The target was the probable molybdenum cofactor guanylyltransferase from Prosthecobacter.

Target sequence: MMSDTPFSALLLAGGRSVRMGQDKALLEWAGKPLWQVQLAKLRVNRPERLLIACREEQGLQSGAESGVEWLFDPPGSDCGPMGPIIEALKRVQMPLLVLAVDMPQMTSTFLNEVIHGLADTSLFFSLGQGSEPLVGVYTPSLLPLLGEAMNKQQYSLRRVIEQGRDQGLAIILPLAQVDAVLFANANTPAEWQQTGK

Starting nanobody (VHH), numbered sequentially along the chain: EVQLQASGGGFVQPGGSLRLSCAASGATSKAFFAGWFRQAPGKEREFVSAIQIRFSTDHYYADSVKGRFTISRDNSKNTVYLQMNSLRAEDTATYYCAWSRYPLRNGRYAYWGQGTQVTVSS

Structure prediction before any mutation:
Amino acid sequence: MMSDTPFSALLLAGGRSVRMGQDKALLEWAGKPLWQVQLAKLRVNRPERLLIACREEQGLQSGAESGVEWLFDPPGSDCGPMGPIIEALKRVQMPLLVLAVDMPQMTSTFLNEVIHGLADTSLFFSLGQGSEPLVGVYTPSLLPLLGEAMNKQQYSLRRVIEQGRDQGLAIILPLAQVDAVLFANANTPAEWQQTGK
Amino acid sequence: EVQLQASGGGFVQPGGSLRLSCAASGATSKAFFAGWFRQAPGKEREFVSAIQIRFSTDHYYADSVKGRFTISRDNSKNTVYLQMNSLRAEDTATYYCAWSRYPLRNGRYAYWGQGTQVTVSS
Repeated sequence: MMSDTPFSALLLAGGRSVRMGQDKALLEWAGKPLWQVQLAKLRVNRPERLLIACREEQGLQSGAESGVEWLFDPPGSDCGPMGPIIEALKRVQMPLLVLAVDMPQMTSTFLNEVIHGLADTSLFFSLGQGSEPLVGVYTPSLLPLLGEAMNKQQYSLRRVIEQGRDQGLAIILPLAQVDAVLFANANTPAEWQQTGK
Repeated sequence: EVQLQASGGGFVQPGGSLRLSCAASGATSKAFFAGWFRQAPGKEREFVSAIQIRFSTDHYYADSVKGRFTISRDNSKNTVYLQMNSLRAEDTATYYCAWSRYPLRNGRYAYWGQGTQVTVSS
């Protein structure tokens, strides 16, 4: 089922696992590079624009994916995913569905349910005591808070989305315990081997 | 717009039971919470119960109704129910259902249904 509110999507594929020493976006998952597996989950929900944030040296752009806009990290920058999210929001000026590459168990069905709840306010989820800023919907209404945080070199997205909630600009929705697995990260070689089958 | 139809009120003796229903139509996919408030004559509207209708089944009750009232939902019918047991005279009020994108602490930003009267009297 298609959303009746236009939206764009962003895959955050630029991180490098310190623990693994490997590029998570290039790990094999279900017979394909993980970034392609995750991109497909976004694409099936038919966003207006589909963006990938990554480091240019990863070479993902040679992977023959059509209809994708690339956001390459500036050399030496270390603002984490806040920078790409701000750039993508400014570019698309509509709700932005964000997915981190290292959540391989996330499903297109869950993401479809998320886009059915689109509005002018951002939408995120809490897992126990913490909110998850790397799976959810950023709307342009958060740009002033994101910009302020960037200007102050305060790169915690969790802090920004919680500020947004407190100001009525975002919803952080409790998630059923059964769905927590969808948000699991592939952070170690042992964890990767057990979840990547 | 969300449009709400509440029903199930009536007259009942102390200790009796009633079940309220609130059916929603319209832009229901944008709401995440549904619930009930009540207002007795001369009093302010007060929170009774709420349930999260998407992504969780968390539910909430005012202290005055815990253990006696049960909120539930049937998402296939876009309907929320309030089962009221062990009713007392102080439960007499007009009951209003509400649907909201935001948590239903005080009813701000909620869509409201027409009230349904509950009267508990011997």

All structures and binding effects described here were computed, and none were measured.

Trial 1 made the mutations F32W, F33A, S56G and R101A in the starting nanobody, and predicted binding was greatly reduced. In CDR1, Phe32 and Phe33 had rested against target Leu173, while Arg101 in CDR3 had hydrogen-bonded to target Gly117 and Thr121. Ser56 in CDR2 had only grazed the surface. The variant could not be placed reliably, and no single mutation could be blamed.

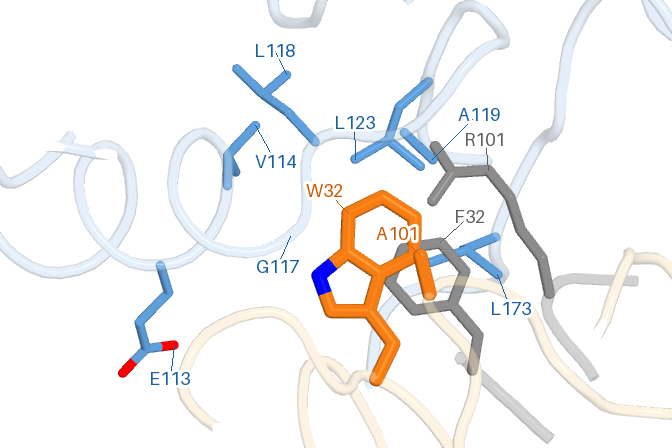
F32W and R101A near target Gly117, Ala119, Leu123 and Leu173, with old side chains in gray, new ones in orange and target residues in blue. Dashes in these pictures mark polar contacts in a single prediction; the description keeps to bonds found in a majority of the models.

Trial 2 introduced I53T in CDR2, and the modelled interaction got stronger. Neither isoleucine nor the smaller, more polar threonine touched the target consistently, so direct contacts did not explain the gain. This variant became the baseline.

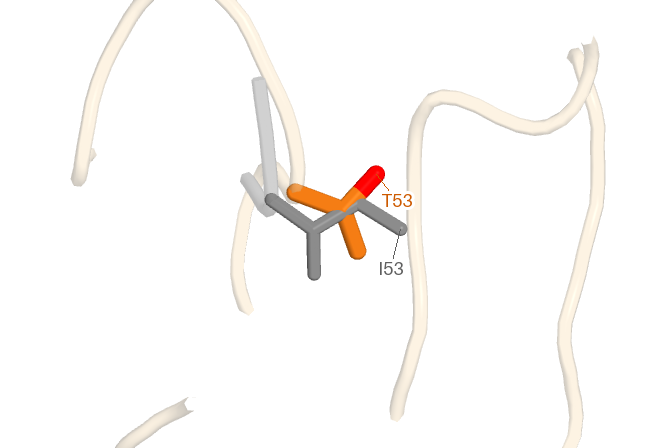
I53T, with no target residue close enough to be drawn.

Trial 3 combined S29L, F32L, R101K and Y102F, which were predicted to diminish binding sharply. Binder Ser29, Arg101 and Tyr102 had hydrogen-bonded to the target backbone, and Phe32 had lain against a hydrophobic patch. The mutations removed or altered those polar groups and took away the ring at position 32. No dependable binding pose emerged.

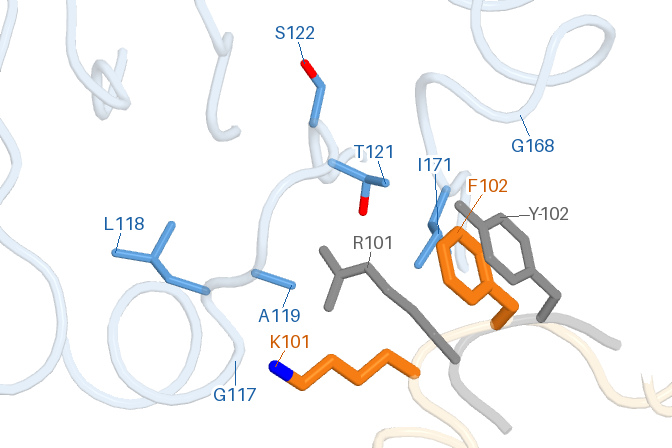
R101K and Y102F beside target Gly117, Thr121, Gly168 and Ile171.

In trial 4, Q52L in CDR2 left predicted binding essentially unchanged. Gln52 had hydrogen-bonded to the backbone of target Pro174. Leucine packed against that proline instead, as did binder Ser56, so nonpolar contact plausibly made up for the lost bond. The baseline kept glutamine.

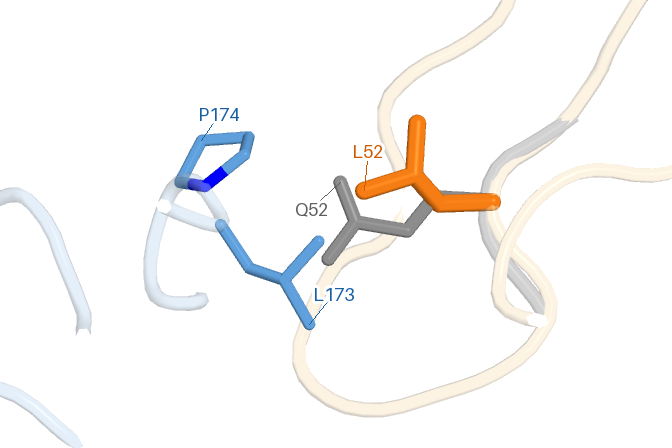
Q52L beside target Leu173 and Pro174.

Trial 5 tested F32V alone, and the modelled interaction became much weaker. The ring of Phe32 had spanned target Gly117, Leu123, Ile171 and Leu173, whereas the valine variant had no well-defined position on the target. Valine is hydrophobic too, but it was probably too short to cover this patch.

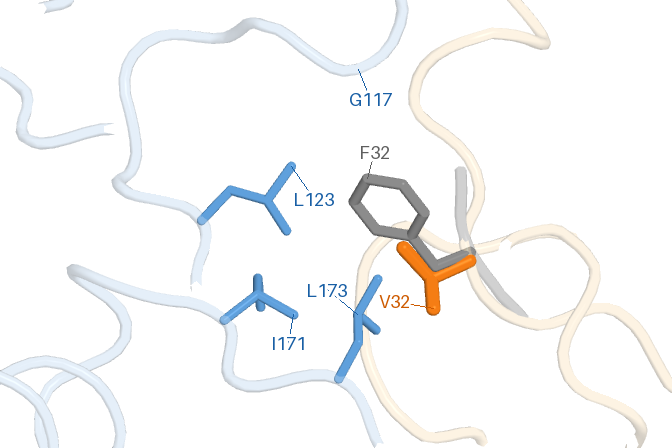
F32V overlaid on the baseline pose, with target Gly117, Leu123, Ile171 and Leu173.

Trial 6 brought together F32Y, F33D, R54V and F55I, a set expected to hurt binding badly. In CDR2, Arg54 had formed a salt bridge with target Glu113, and Phe55 had nestled among target Phe110, Glu113, Val114, Phe125 and Leu173. Valine cannot form that bridge, and aspartate at binder position 33 would bring a charge close to a target leucine. Either could have contributed, but the complex was too uncertain to inspect.

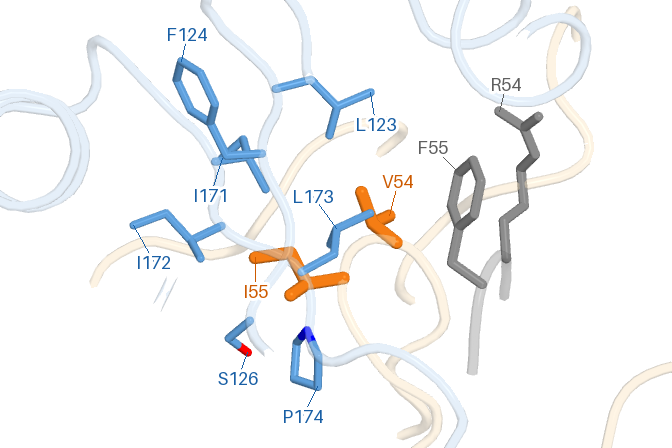
F55I and R54V overlaid on the baseline pose, with target Leu123, Ile171, Leu173 and Pro174.

With R54N, S56Q, R101M and Y102S in trial 7, predicted binding fell steeply. Both arginines gave way to neutral residues, removing the charge that had paired with target Glu113 and the group able to donate hydrogen bonds around target Thr121. The tyrosine ring that had met target Ile171 was also gone. No reliable pose was found, and the effects could not be separated.

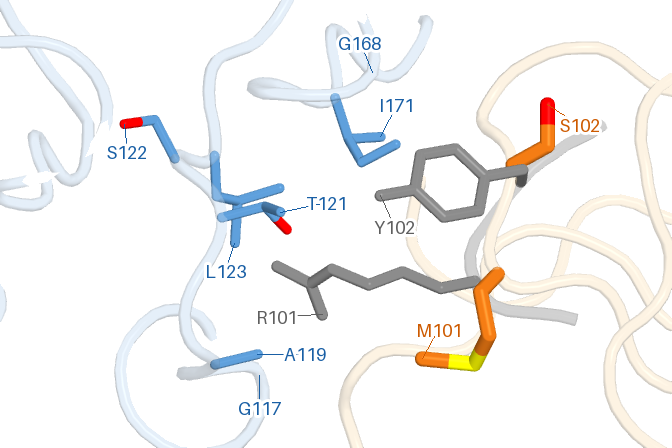
R101M and Y102S overlaid on the baseline pose, with target Gly117, Thr121, Gly168 and Ile171.

Trial 8 made A31L in CDR1, which was predicted to diminish binding greatly. Ala31 had made no lasting contact with the target, yet the leucine variant could not be positioned with any certainty. The contacts offered no explanation.

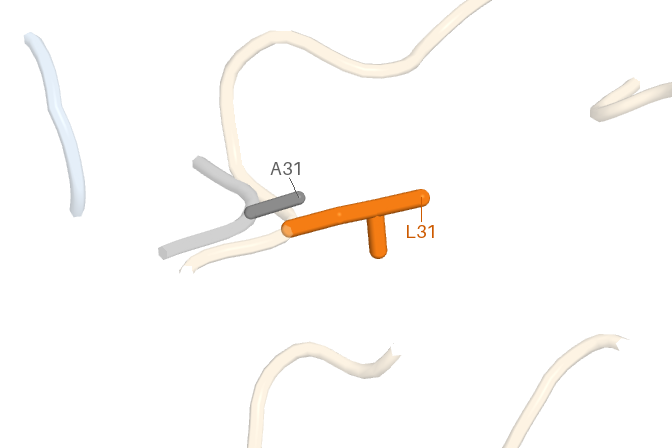
A31L, with no target residue near enough to be shown.

Trial 9 tested Y102S by itself, and predicted binding was reduced. Tyr102 had hydrogen-bonded to the backbone of target Gly168 and leaned on that residue and target Ile171. Serine, presumably too short to reach, kept none of this. Binder Ser29 also lost contact with target His116, and binder Lys30 lost its bond to target Thr5, suggesting that a change in CDR3 could unsettle CDR1.

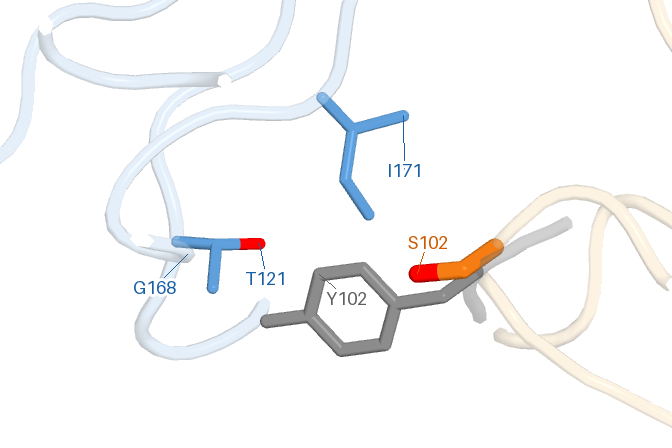
Y102S near target Thr121, Gly168 and Ile171.

In trial 10, Y102F made the modelled interaction far weaker. Phenylalanine keeps the ring but lacks the hydroxyl, and the variant had no trustworthy pose. This suggested that the hydrogen bond to target Gly168 mattered, although the contacts did not explain why phenylalanine fared worse than serine.

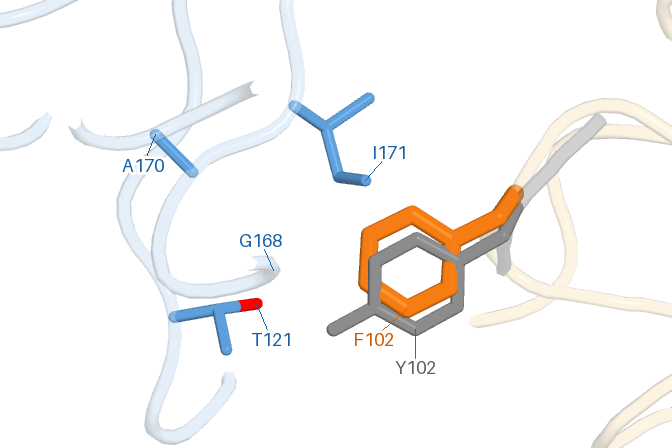
Y102F overlaid on the baseline pose, with target Thr121, Gly168, Ala170 and Ile171.

Trial 11 introduced S29T in CDR1, a mutation expected to hurt binding severely. Ser29 had sat against target His116 and hydrogen-bonded to its backbone, while threonine made no persistent contact. Bonds from binder Lys30 to target Thr5 and from binder Arg101 to the backbone of target Thr121 also disappeared. Threonine retains a hydroxyl, so its extra methyl group may have prevented a close approach.

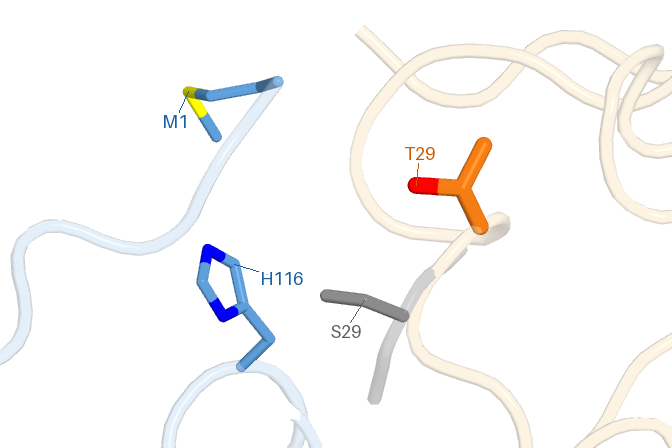
S29T near target Met1 and His116.

Trial 12 combined S29H, F32L, Q52Y and R101F, and predicted binding was much reduced. Bulky rings replaced binder residues that had hydrogen-bonded to the target backbone at His116, Gly117, Thr121 and Pro174. The variant had no clear placement. Crowding and lost bonds were both plausible causes, as was the smaller side chain at position 32.

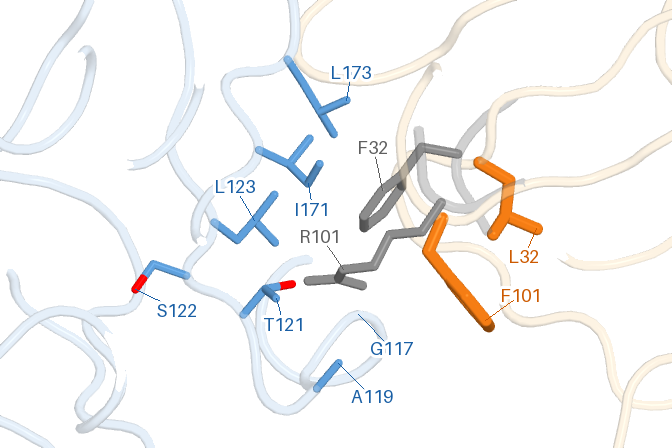
R101F and F32L overlaid on the baseline pose, with target Thr121, Leu123, Ile171 and Leu173.

Trial 13 made S29G, K30R, F32L and F55L, and the modelled interaction weakened greatly. Binder Ser29 and Lys30 had bonded to the backbone of target His116 and Leu118, respectively, and the phenylalanines had supplied broad hydrophobic contact. Leucines might have covered that surface less well, but no credible pose was available to check, and the mutations were not tested separately.

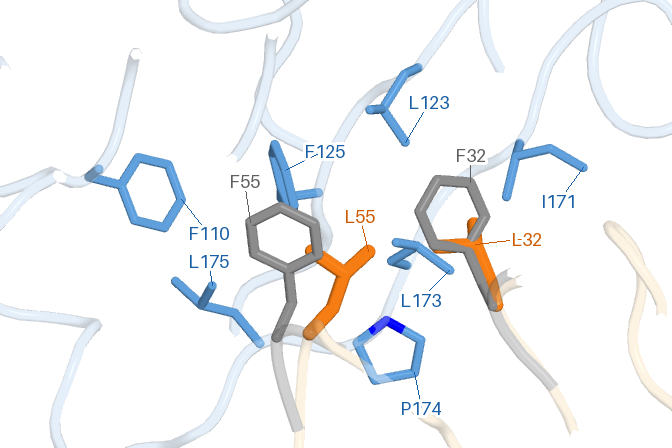
F55L and F32L overlaid on the baseline pose, with target Phe110, Leu123, Phe125 and Leu173.

In trial 14, Q52S was predicted to diminish binding. The shorter serine lost glutamine's hydrogen bond to the backbone of target Pro174 and, unlike leucine, offered no packing in return. Binder Ser56 picked up a bond to that backbone, which apparently did not compensate.

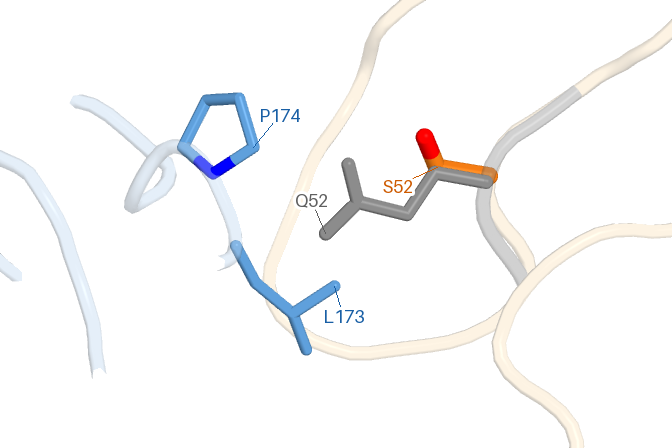
Q52S beside target Leu173 and Pro174.

Trial 15 combined A31L, F33Y, P103D and N106S, and predicted binding was improved. Tyr33 rested on target Leu173 as phenylalanine had, while binder positions 31, 103 and 106 lacked stable target contacts both before and after. Elsewhere, binder Arg108 gained a hydrogen bond to the backbone of target Asp166, and binder Ser56 settled against target Ala176. In CDR1, Lys30 traded its hydrogen bonds for contact with target Gly117, and Ser29 lost its packing against target His116.

No single mutation could take the credit. A31L had been very unfavorable alone, so its effect seemed to depend on the accompanying changes. All four mutations joined I53T in the baseline.

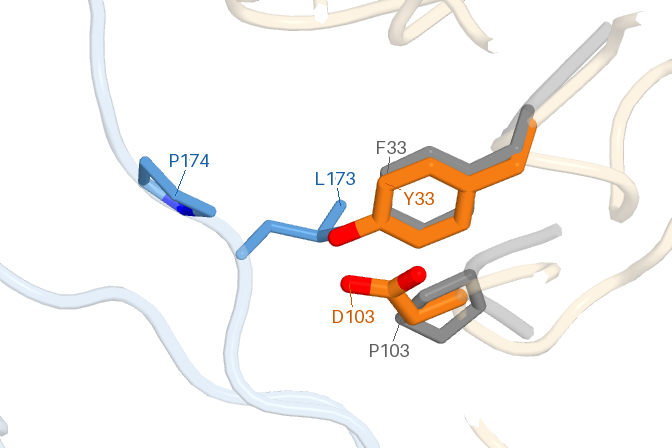
F33Y and P103D, shown with target Leu173 and Pro174.

Trial 16 made Q52L on this baseline, and it was predicted to boost binding. Leucine again gave up the hydrogen bond to target Pro174, but now lay against both that proline and target Leu173. Binder Ser56 left target Ala176 to touch the proline and bond to its backbone, and binder Asp58 also met the proline. Gaining packing while a neighbor supplied the lost bond may explain the difference from trial 4. Q52L was carried forward.

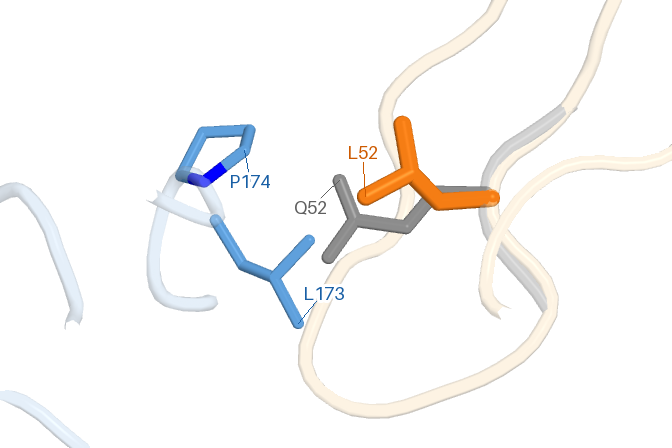
Q52L next to target Leu173 and Pro174.

With Y102Q in trial 17, the modelled interaction got much weaker. Glutamine can form hydrogen bonds, but it kept none of tyrosine's contacts with target Gly168 and Ile171. Binder Ser29, Phe55 and Ser56 also lost their bonds to the target backbone, although binder Lys30 gained contact with target Ala119. Taken with the serine and phenylalanine variants, this suggested that position 102 needed a hydroxyl held out on a rigid ring.

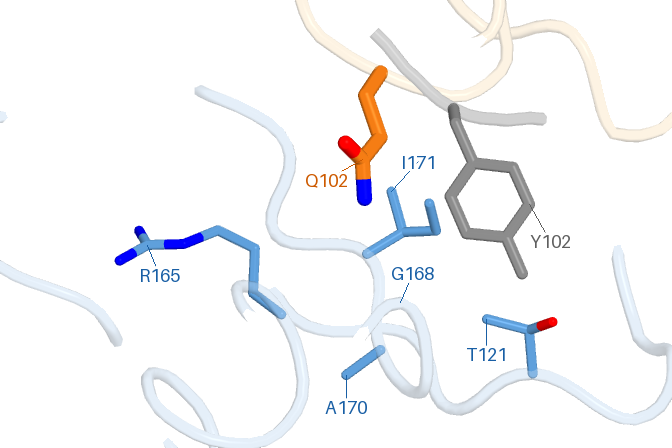
Y102Q near target Arg165, Gly168 and Ile171.

The best design overall came from trial 16 and carried A31L, F33Y, Q52L, I53T, P103D and N106S. Its predicted binding was greatly improved over the start, and its interface was modelled with confidence.

Final sequence: EVQLQASGGGFVQPGGSLRLSCAASGATSKLFYAGWFRQAPGKEREFVSAILTRFSTDHYYADSVKGRFTISRDNSKNTVYLQMNSLRAEDTATYYCAWSRYDLRSGRYAYWGQGTQVTVSS

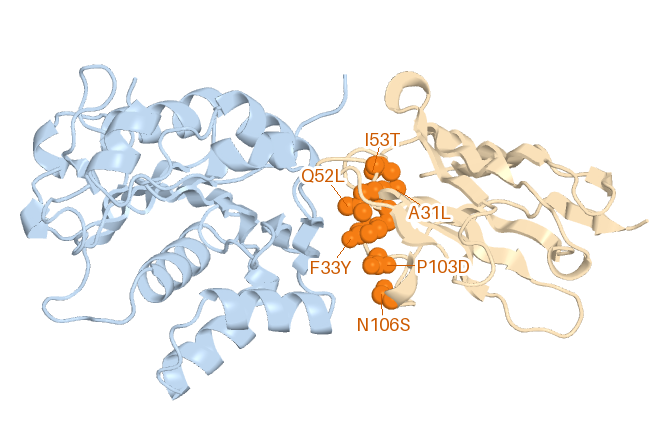
The whole final complex, with the target in pale blue, the binder in pale orange and the side chains that differ from the start as orange spheres.

The predictions favored a binder that covered the target's hydrophobic strand residues and the neighboring helix with large side chains. Binder Phe32 lay over target Leu123, Ile171 and Leu173, and binder Phe55, never mutated alone, sat among target Phe110, Val114 and Phe125. An aromatic residue at position 33 and, in the final background, leucine at 52 extended this cover across target Leu173 and Pro174.

Around that core, the predictions favored polar groups that reached the target backbone: a small serine at binder position 29 for target His116, and tyrosine at 102 for target Gly168. The best design also kept Arg54 for target Glu113 and Arg101 for target Gly117 and Thr121, although these arginines were only ever replaced alongside other residues. Threonine was preferred to isoleucine at 53 despite making no lasting contact. The changes to avoid, according to the predictions, were shrinking Phe32 to valine, branching Ser29 to threonine, shortening position 52 to serine, removing either the ring or the hydroxyl of Tyr102, and introducing Leu31 on its own.